An antibody Fv against an archaeal chorismate mutase

The target was chorismate mutase from a Theionarchaea archaeon, possibly a single domain of it: MTLKELREKIDEIDRQLLLLLEQRMVVVDDVRRIKHEQGLPIEDPEREKKVKNKKSSVLSPSDIEQIFDVIMSIAKHRQQEGL

The starting design was an antibody Fv with these heavy and light chains: VH: EVQLVESGGGLVQPGGSLRLSCAASGFTVSKHYIHWVRQAPGKGLEWVAYILSLLDQTSYADSVKGRFTISADTSKNTAYLQMNSLRAEDTAVYYCARPDSDNPDPRIFAYWGQGTLVTVSS VL: DIQMTQSPSSLSASVGDRVTITCRASQSVYRFLAWYQQKPGKAPKLLIYSASNLQSGVPSRFSGSRSGTDFTLTISSLQPEDFATYYCQQHFILPPTFGQGTKVEIK

In silico complex, binder last:
Amino acid sequence: MTLKELREKIDEIDRQLLLLLEQRMVVVDDVRRIKHEQGLPIEDPEREKKVKNKKSSVLSPSDIEQIFDVIMSIAKHRQQEGL
Amino acid sequence: EVQLVESGGGLVQPGGSLRLSCAASGFTVSKHYIHWVRQAPGKGLEWVAYILSLLDQTSYADSVKGRFTISADTSKNTAYLQMNSLRAEDTAVYYCARPDSDNPDPRIFAYWGQGTLVTVSS
Amino acid sequence: DIQMTQSPSSLSASVGDRVTITCRASQSVYRFLAWYQQKPGKAPKLLIYSASNLQSGVPSRFSGSRSGTDFTLTISSLQPEDFATYYCQQHFILPPTFGQGTKVEIK
């Protein structure tokens, strides 16, 4: 297997990751709109803890926490810009 | 020019088997999503399965899971749909389809073959 | 699975008419919706994806819009080649699912 073939695999994996992140962002935007309409708190520390408490056969718990911290930070930033 | 040509359709009895082919030209089958979509006579469209050989990914509609197998042969630049335990409700024109490379969403069908008819009847 | 319901099932129109076809999703698919045209004996042809994006090579008289779970395909001035059956398809989650179709016929 060549370096080119391995890079093609990574490129397609990254495309799939980006699509999933896009879908996650639009669902999260919808959750925040519903919470605003119902007068519920935006922050939910218990929920955030559950999101970061996941397992992987490859990624460490610290890796997973860092990844989801960034994802949630970007989702919060999008809301502040009024997207 | 991207082209997809289906073949292998025909008349088969219930419980029988049939293998459909999707011959591709103008692109490499193993590097693209290949979908099968079917249309019963006078009816709408139903997604059946996809393969992405690059990542060894397949997926099937619940209606065909366990009976149909999608595969690809890179040396022939051809995808296949092996259909086993055929039922009357599998009667349809079967299309192979692929997304546009420039579109990030692989579930949008930009290129289609002309279709091949499968009739399951006693 | 997400059900896609089209209306009307058929309509009759004259060349030059403005034609509107509606598709409703059983749950939110956000903007992940495509429209296809199919003529008798032919494969479907992609017209619009992501609710409002025109596929390359498709005439600008075709447009798409979204309001919540309701989606609309509009043909601003119907041409003779536009008499066909039109399908919507959600591309949000697997399995991708299609509406039952809307047939546009000559009046």

The site was a helical surface. Toward one end, the heavy chain met the target's Glu8, Lys9, Glu12, Ile13, Arg15 and Gln16. Toward the other, the light chain covered Glu22, Gln23, Val26, Val27 and Asp30. Numbering is sequential along each chain. Binder residues are always marked heavy or light, and unmarked residues belong to the target. All structures and changes in binding described here were computed, not measured.

The first variant put serine in place of heavy Gln57, which hydrogen-bonded to Gln16, and lysine in place of heavy Pro106, which rested against Arg15. Predicted affinity fell far below that of the starting design, which was kept. The complex could not be modelled reliably. Serine may have been too short to reach Gln16, or lysine may have been repelled by Arg15.

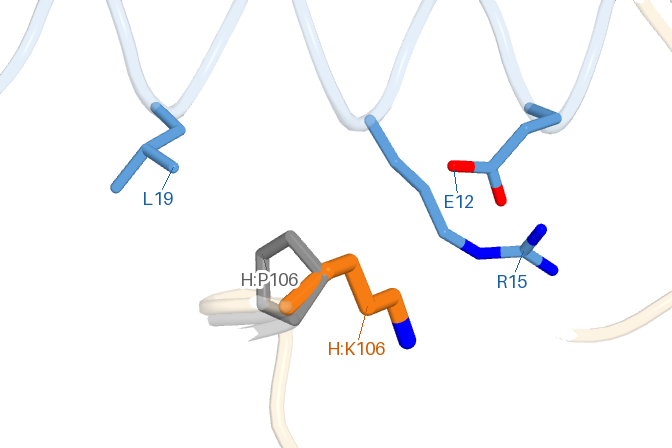
Lysine in place of heavy Pro106 near Glu12, Arg15 and Leu19, with the old side chain gray, the new one orange and target residues blue. Here and below, any dashes link polar atoms that lie close in one sampled model; the text follows the consensus of the predictions, so the two can differ.

Next came glutamine in place of heavy Leu55, alanine in place of heavy Pro104 and leucine in place of heavy Asp105. The original residues had, respectively, packed against Lys9, Glu12 and Ile13, made a backbone hydrogen bond to Arg15, and grazed Arg15 and Leu19. The modelling suggested much poorer binding, and the starting design stayed. No dependable pose emerged, though losing the nonpolar contact with Ile13 was one plausible cost.

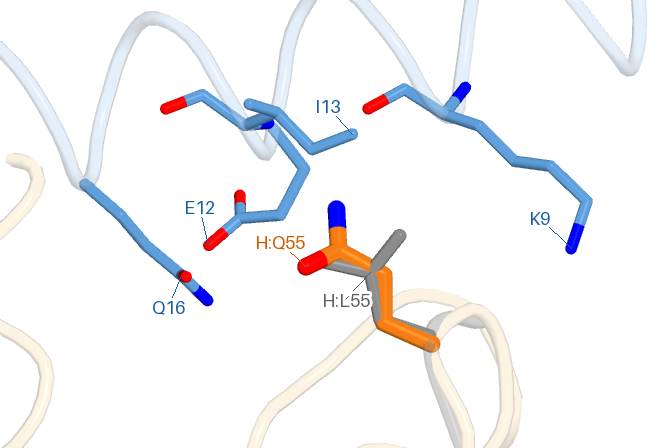
Glutamine in place of heavy Leu55, laid onto the earlier design's pose beside Lys9, Glu12, Ile13 and Gln16.

Isoleucine was then tried alone in place of heavy Pro104, whose contact was that backbone bond to Arg15. It produced tighter predicted binding and gave a new best design so far. The bond survived, and the side chain now packed against Arg15, Leu18 and Leu19. The gain probably came from covering the two leucines and the aliphatic stem of the arginine.

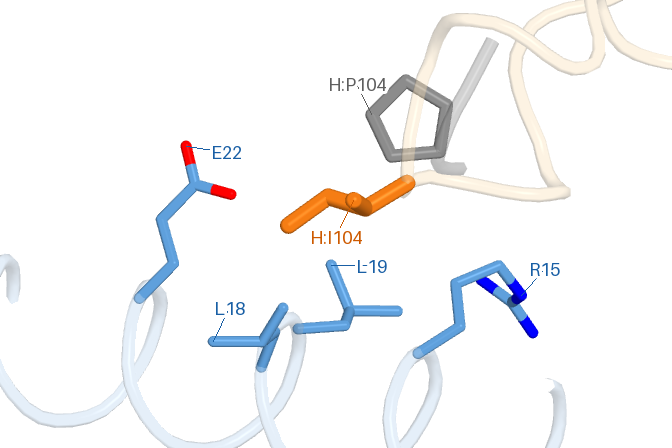
Isoleucine in place of heavy Pro104, with Arg15, Leu18, Leu19 and Glu22.

Tyrosine in place of heavy Ile104 changed the side chain lying on that patch. This binder was predicted to underperform the best design so far, so isoleucine stayed. Tyrosine kept the backbone bond but lost the packing, and light Phe32 lost contact with Val26. The flat ring apparently fitted less well than a branched aliphatic group.

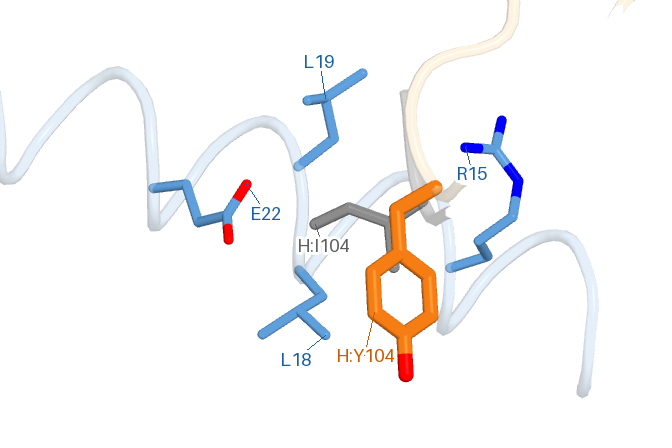
Tyrosine in place of heavy Ile104, with Arg15, Leu18, Leu19 and Glu22.

Another variant combined valine in place of heavy Ile104, on the same patch, with arginine in place of heavy Tyr33, which by now hydrogen-bonded to Glu12, Arg15 and Gln16. Introduced into the best design so far, the pair caused a large predicted loss of binding and was dropped. With no trustworthy pose, the cause was uncertain. Arginine could have disrupted the polar network, while valine offered less nonpolar surface.

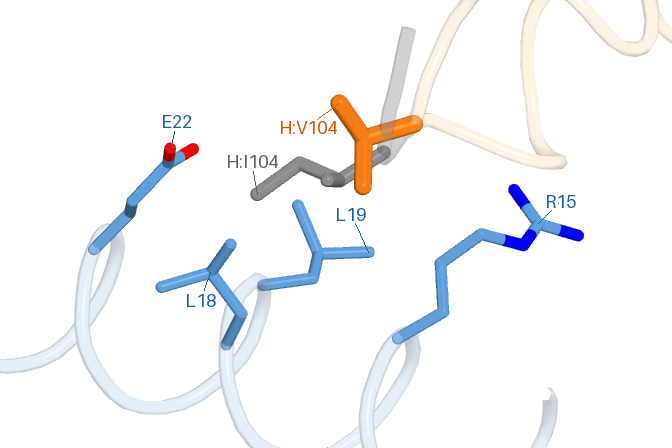
Valine in place of heavy Ile104, with Arg15, Leu18, Leu19 and Glu22.

Asparagine in place of heavy Asp105, which lay against Leu19, was paired with tyrosine in place of light Phe32, which packed on Glu22, Gln23 and Val26. Carrying both, the modelled complex appeared more stable, and it became the best design so far. Light Tyr32 gave up Val26, kept the other packing and hydrogen-bonded to Glu22, while heavy Asn105 stayed against Leu19. Either the new hydroxyl or the removal of a charge beside a leucine could have helped.

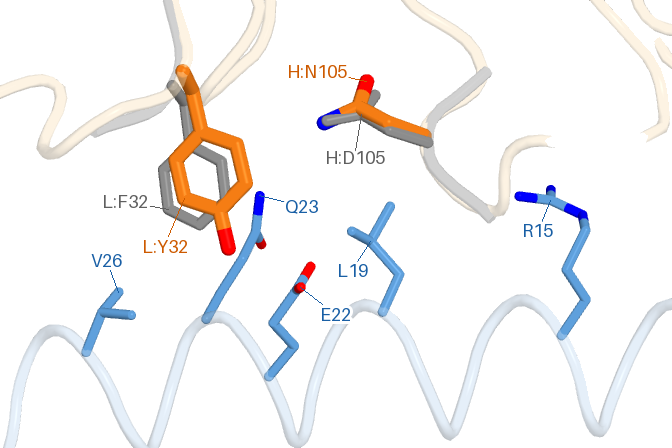
Tyrosine in place of light Phe32 and asparagine in place of heavy Asp105, with Arg15, Leu19, Glu22, Gln23 and Val26.

Histidine was then put in place of heavy Leu55, which still packed on Lys9, Glu12 and Ile13. Computed affinity dropped sharply relative to the best design so far, and leucine was retained. The model gave no convincing pose. A polar ring was probably a poor partner for Ile13 and the carbon stems of its charged neighbours.

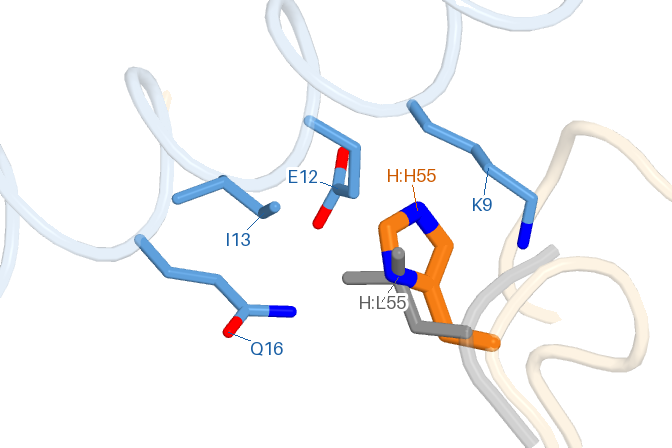
Histidine in place of heavy Leu55, with Lys9, Glu12, Ile13 and Gln16.

The next variant had isoleucine in place of heavy Thr58, which made no lasting target contact, serine in place of heavy Asn103, which brushed Arg15, and phenylalanine in place of light Arg31, which formed a salt bridge with Glu22. The calculation suggested better binding, and all three were carried forward. Light Phe31 packed on Glu22 and Val26, while the heavy-chain positions stayed peripheral. Covering Val26 may have been worth more than an exposed salt bridge, but that mutation was not tested alone.

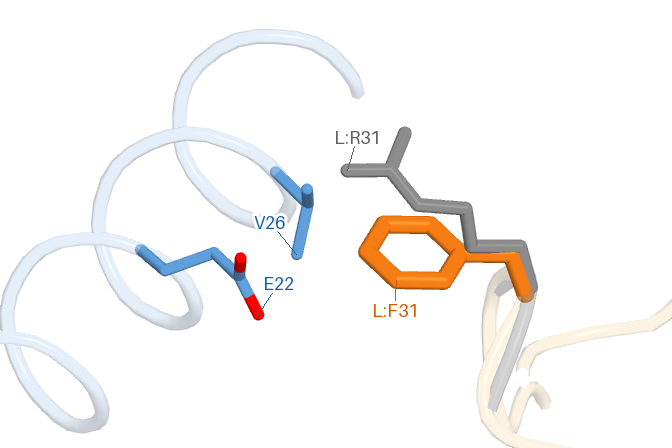
Phenylalanine in place of light Arg31, with Glu22 and Val26.

Tyrosine in place of heavy Lys31 altered a residue that packed against Glu8 and formed a salt bridge with it, while sitting near the like-charged Lys4. The result was weaker predicted binding, so lysine stayed. Tyrosine kept only the packing. Heavy Pro106 gained contact with Leu19, but heavy Tyr33 and heavy Ile104 lost their hydrogen bonds to Arg15. The salt bridge seemed to outweigh any repulsion from Lys4, perhaps by holding the heavy chain in register.

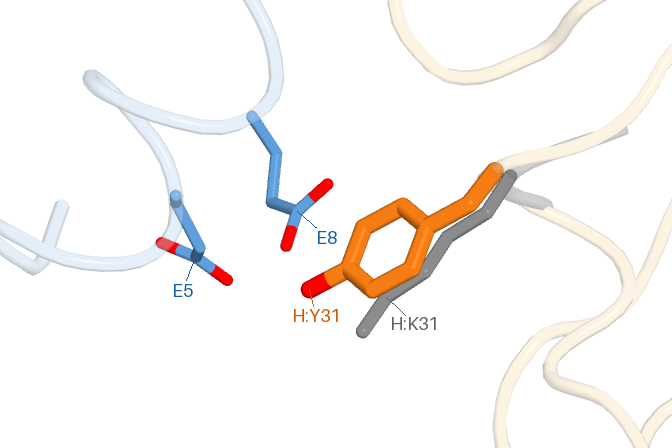
Tyrosine in place of heavy Lys31, with Glu5 and Glu8.

Asparagine in place of heavy Leu55 returned to the contact with Lys9, Glu12 and Ile13. The binder was predicted to fall far short of the best design so far and was set aside. Asparagine only skimmed those residues and Gln16, and heavy Tyr33 lost its bond to Arg15. Together with the histidine result, this suggested that the position needed nonpolar packing.

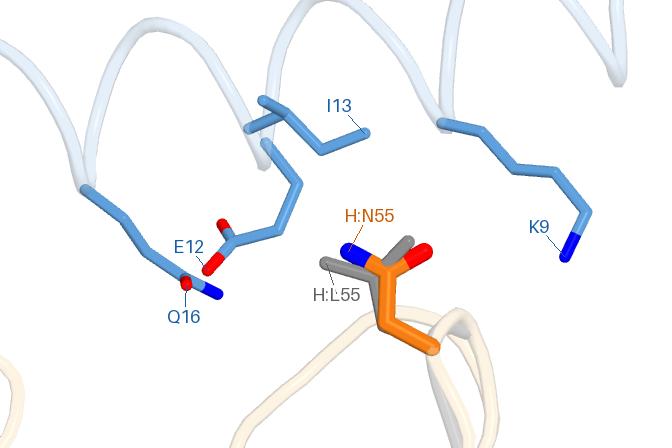
Asparagine in place of heavy Leu55, with Lys9, Glu12, Ile13 and Gln16.

Threonine in place of heavy Ile104, on Arg15, Leu18 and Leu19, then came with methionine in place of light Phe31, on Glu22 and Val26, and aspartate in place of light Tyr32, on Glu22 and Gln23. Together they produced a large computed loss of binding, and none was kept. Threonine and aspartate made only glancing contacts, and methionine made no steady one. Both chains had lost packing, and the aspartate may also have been repelled by Glu22.

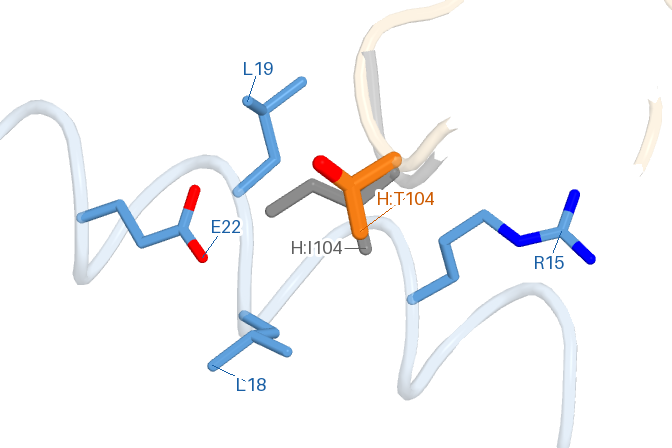
Threonine in place of heavy Ile104, with Arg15, Leu18, Leu19 and Glu22.

Another variant put lysine in place of heavy Leu52, which packed on Glu12, histidine in place of heavy Arg107, which grazed Leu19 and Gln23, and glutamine in place of light Phe92, which held Gln23 by packing and a backbone hydrogen bond. The modelled complex appeared much less stable than the best design so far, which stood. Lysine kept the packing and added a salt bridge to Glu12, but histidine lost touch with the target, glutamine scarcely met Gln23, and light Tyr32 stopped packing on Glu22. The new charge pair apparently could not repay those losses.

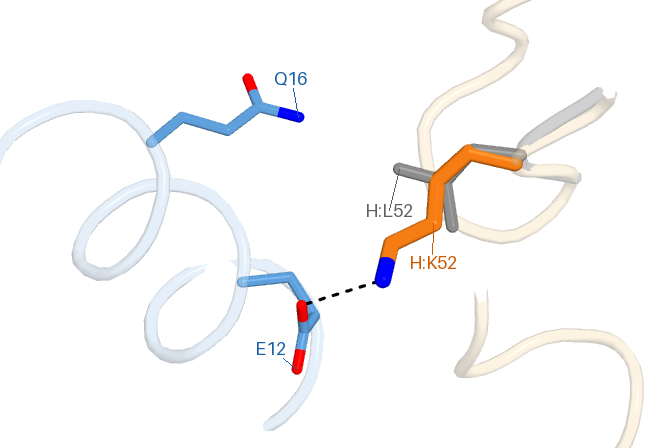
Lysine in place of heavy Leu52, with Glu12 and Gln16.

Arginine in place of heavy Leu52 and asparagine in place of heavy Leu54, which between them covered Lys9 and Glu12, were combined with leucine in place of light Tyr32, the hydrogen-bond partner of Glu22. Predicted affinity decreased greatly, and the variant was discarded. Its pose was too uncertain to interpret, although it had removed both nonpolar heavy-chain contacts and the light-chain hydroxyl.

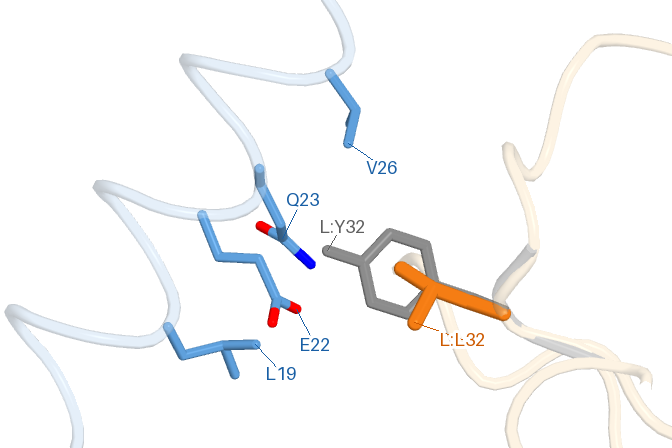
Leucine in place of light Tyr32, laid onto the earlier design's pose beside Leu19, Glu22, Gln23 and Val26.

Histidine in place of heavy Gln57, methionine in place of light Tyr32 and serine in place of light Phe92 changed residues hydrogen-bonded to Gln16, Glu22 and Gln23, respectively. The modelling pointed to far poorer binding, and the best design so far was unchanged. No reliable arrangement was found. Removing both rings from around Gln23 may have undermined the light chain's hold.

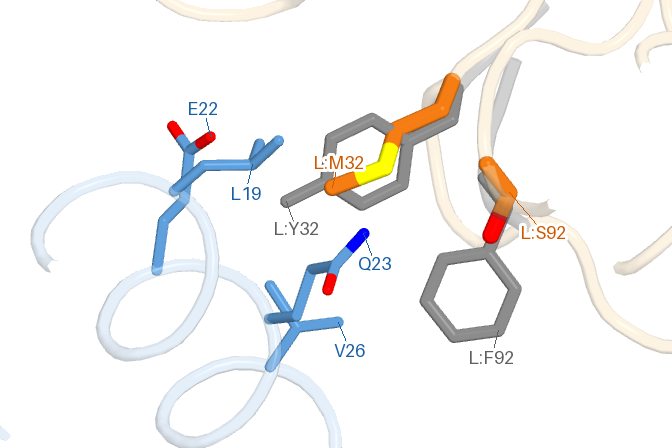
Methionine in place of light Tyr32 and serine in place of light Phe92, with Leu19, Glu22, Gln23 and Val26.

Threonine in place of heavy Leu52, on Glu12, was tried with valine in place of heavy Ile104, on Arg15, Leu18 and Leu19, and arginine in place of light Phe31, on Glu22 and Val26. These produced much weaker predicted binding and were not adopted. Threonine made no steady contact, and valine lost Leu19 and the backbone bond to Arg15. Arginine restored the Glu22 salt bridge without covering Val26, and light Tyr30 lost a hydrogen bond to Asp30. Reduced packing at all three positions was a likely explanation.

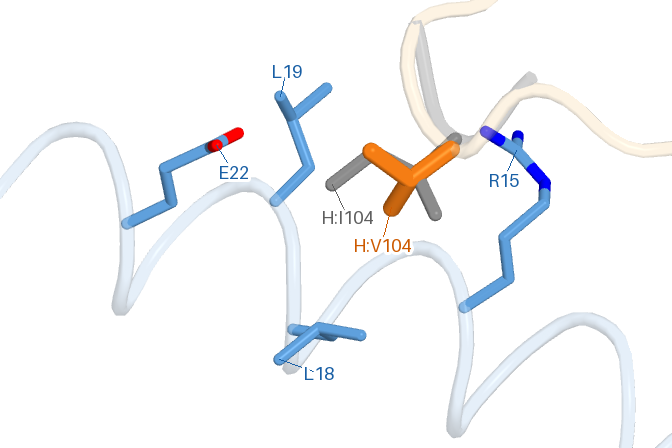
Valine in place of heavy Ile104, with Arg15, Leu18, Leu19 and Glu22.

Leucine in place of heavy Tyr33, which bonded to Glu12, Arg15 and Gln16, was paired with isoleucine in place of light Tyr30, which covered Val26, Val27 and Asp30 and bonded to the aspartate. This binder was predicted to underperform the best design so far by a wide margin and was dropped. Leucine made no lasting contact, isoleucine reached only Val26, and light Phe92 lost its backbone bond to Gln23. The aliphatic replacements probably lacked both the reach and the hydroxyl of tyrosine.

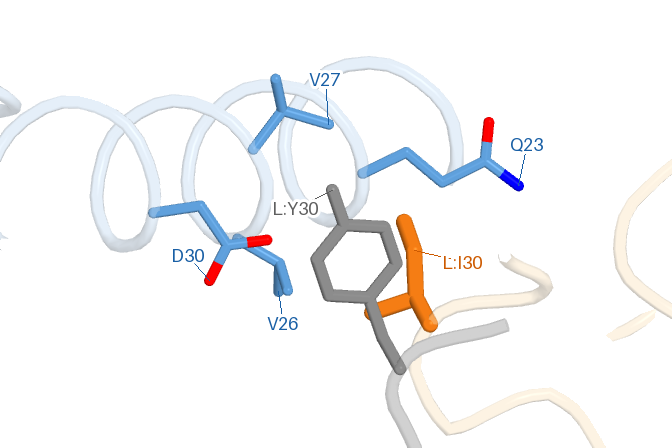
Isoleucine in place of light Tyr30, with Gln23, Val26, Val27 and Asp30.

The best design overall carried the mutations to heavy Ile58, Ser103, Ile104 and Asn105 and to light Phe31 and Tyr32. It was predicted to bind far better than the starting design, with moderate confidence in the modelled interface. Its sequence was: VH: EVQLVESGGGLVQPGGSLRLSCAASGFTVSKHYIHWVRQAPGKGLEWVAYILSLLDQISYADSVKGRFTISADTSKNTAYLQMNSLRAEDTAVYYCARPDSDSINPRIFAYWGQGTLVTVSS VL: DIQMTQSPSSLSASVGDRVTITCRASQSVYFYLAWYQQKPGKAPKLLIYSASNLQSGVPSRFSGSRSGTDFTLTISSLQPEDFATYYCQQHFILPPTFGQGTKVEIK

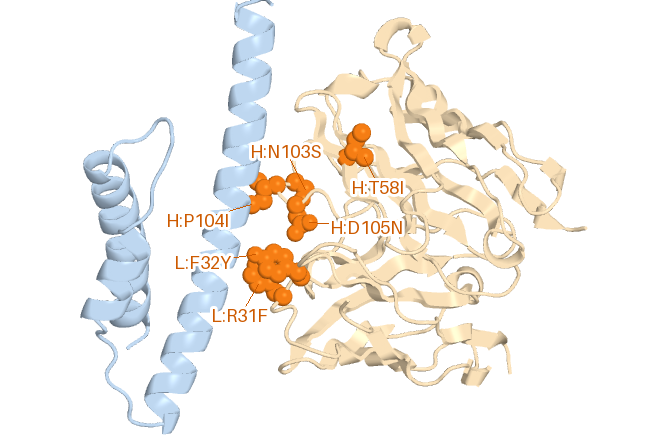
The whole final complex, with the target pale blue, the binder pale orange and the side chains that differ from the start as orange spheres.

Against this target, the predictions favored nonpolar packing along the helix, supported by well-placed polar contacts. Single mutations gave the clearest evidence, favoring isoleucine at heavy 104 over Leu18 and Leu19, leucine at heavy 55 against Ile13, and lysine at heavy 31 opposite Glu8. Combined mutations suggested, less firmly, keeping leucines at heavy 52 and 54 over Lys9 and Glu12, with heavy Tyr33 and Gln57 bonding around Gln16. They also favored aromatic residues from Glu22 to Asp30, namely tyrosines at light 30 and 32 and phenylalanines at light 31 and 92. The changes to avoid, on these predictions, were polar residues at heavy 55, a bulky ring or a smaller side chain at heavy 104, loss of the charge facing Glu8, and giving up aromatic packing, even when a salt bridge came in exchange.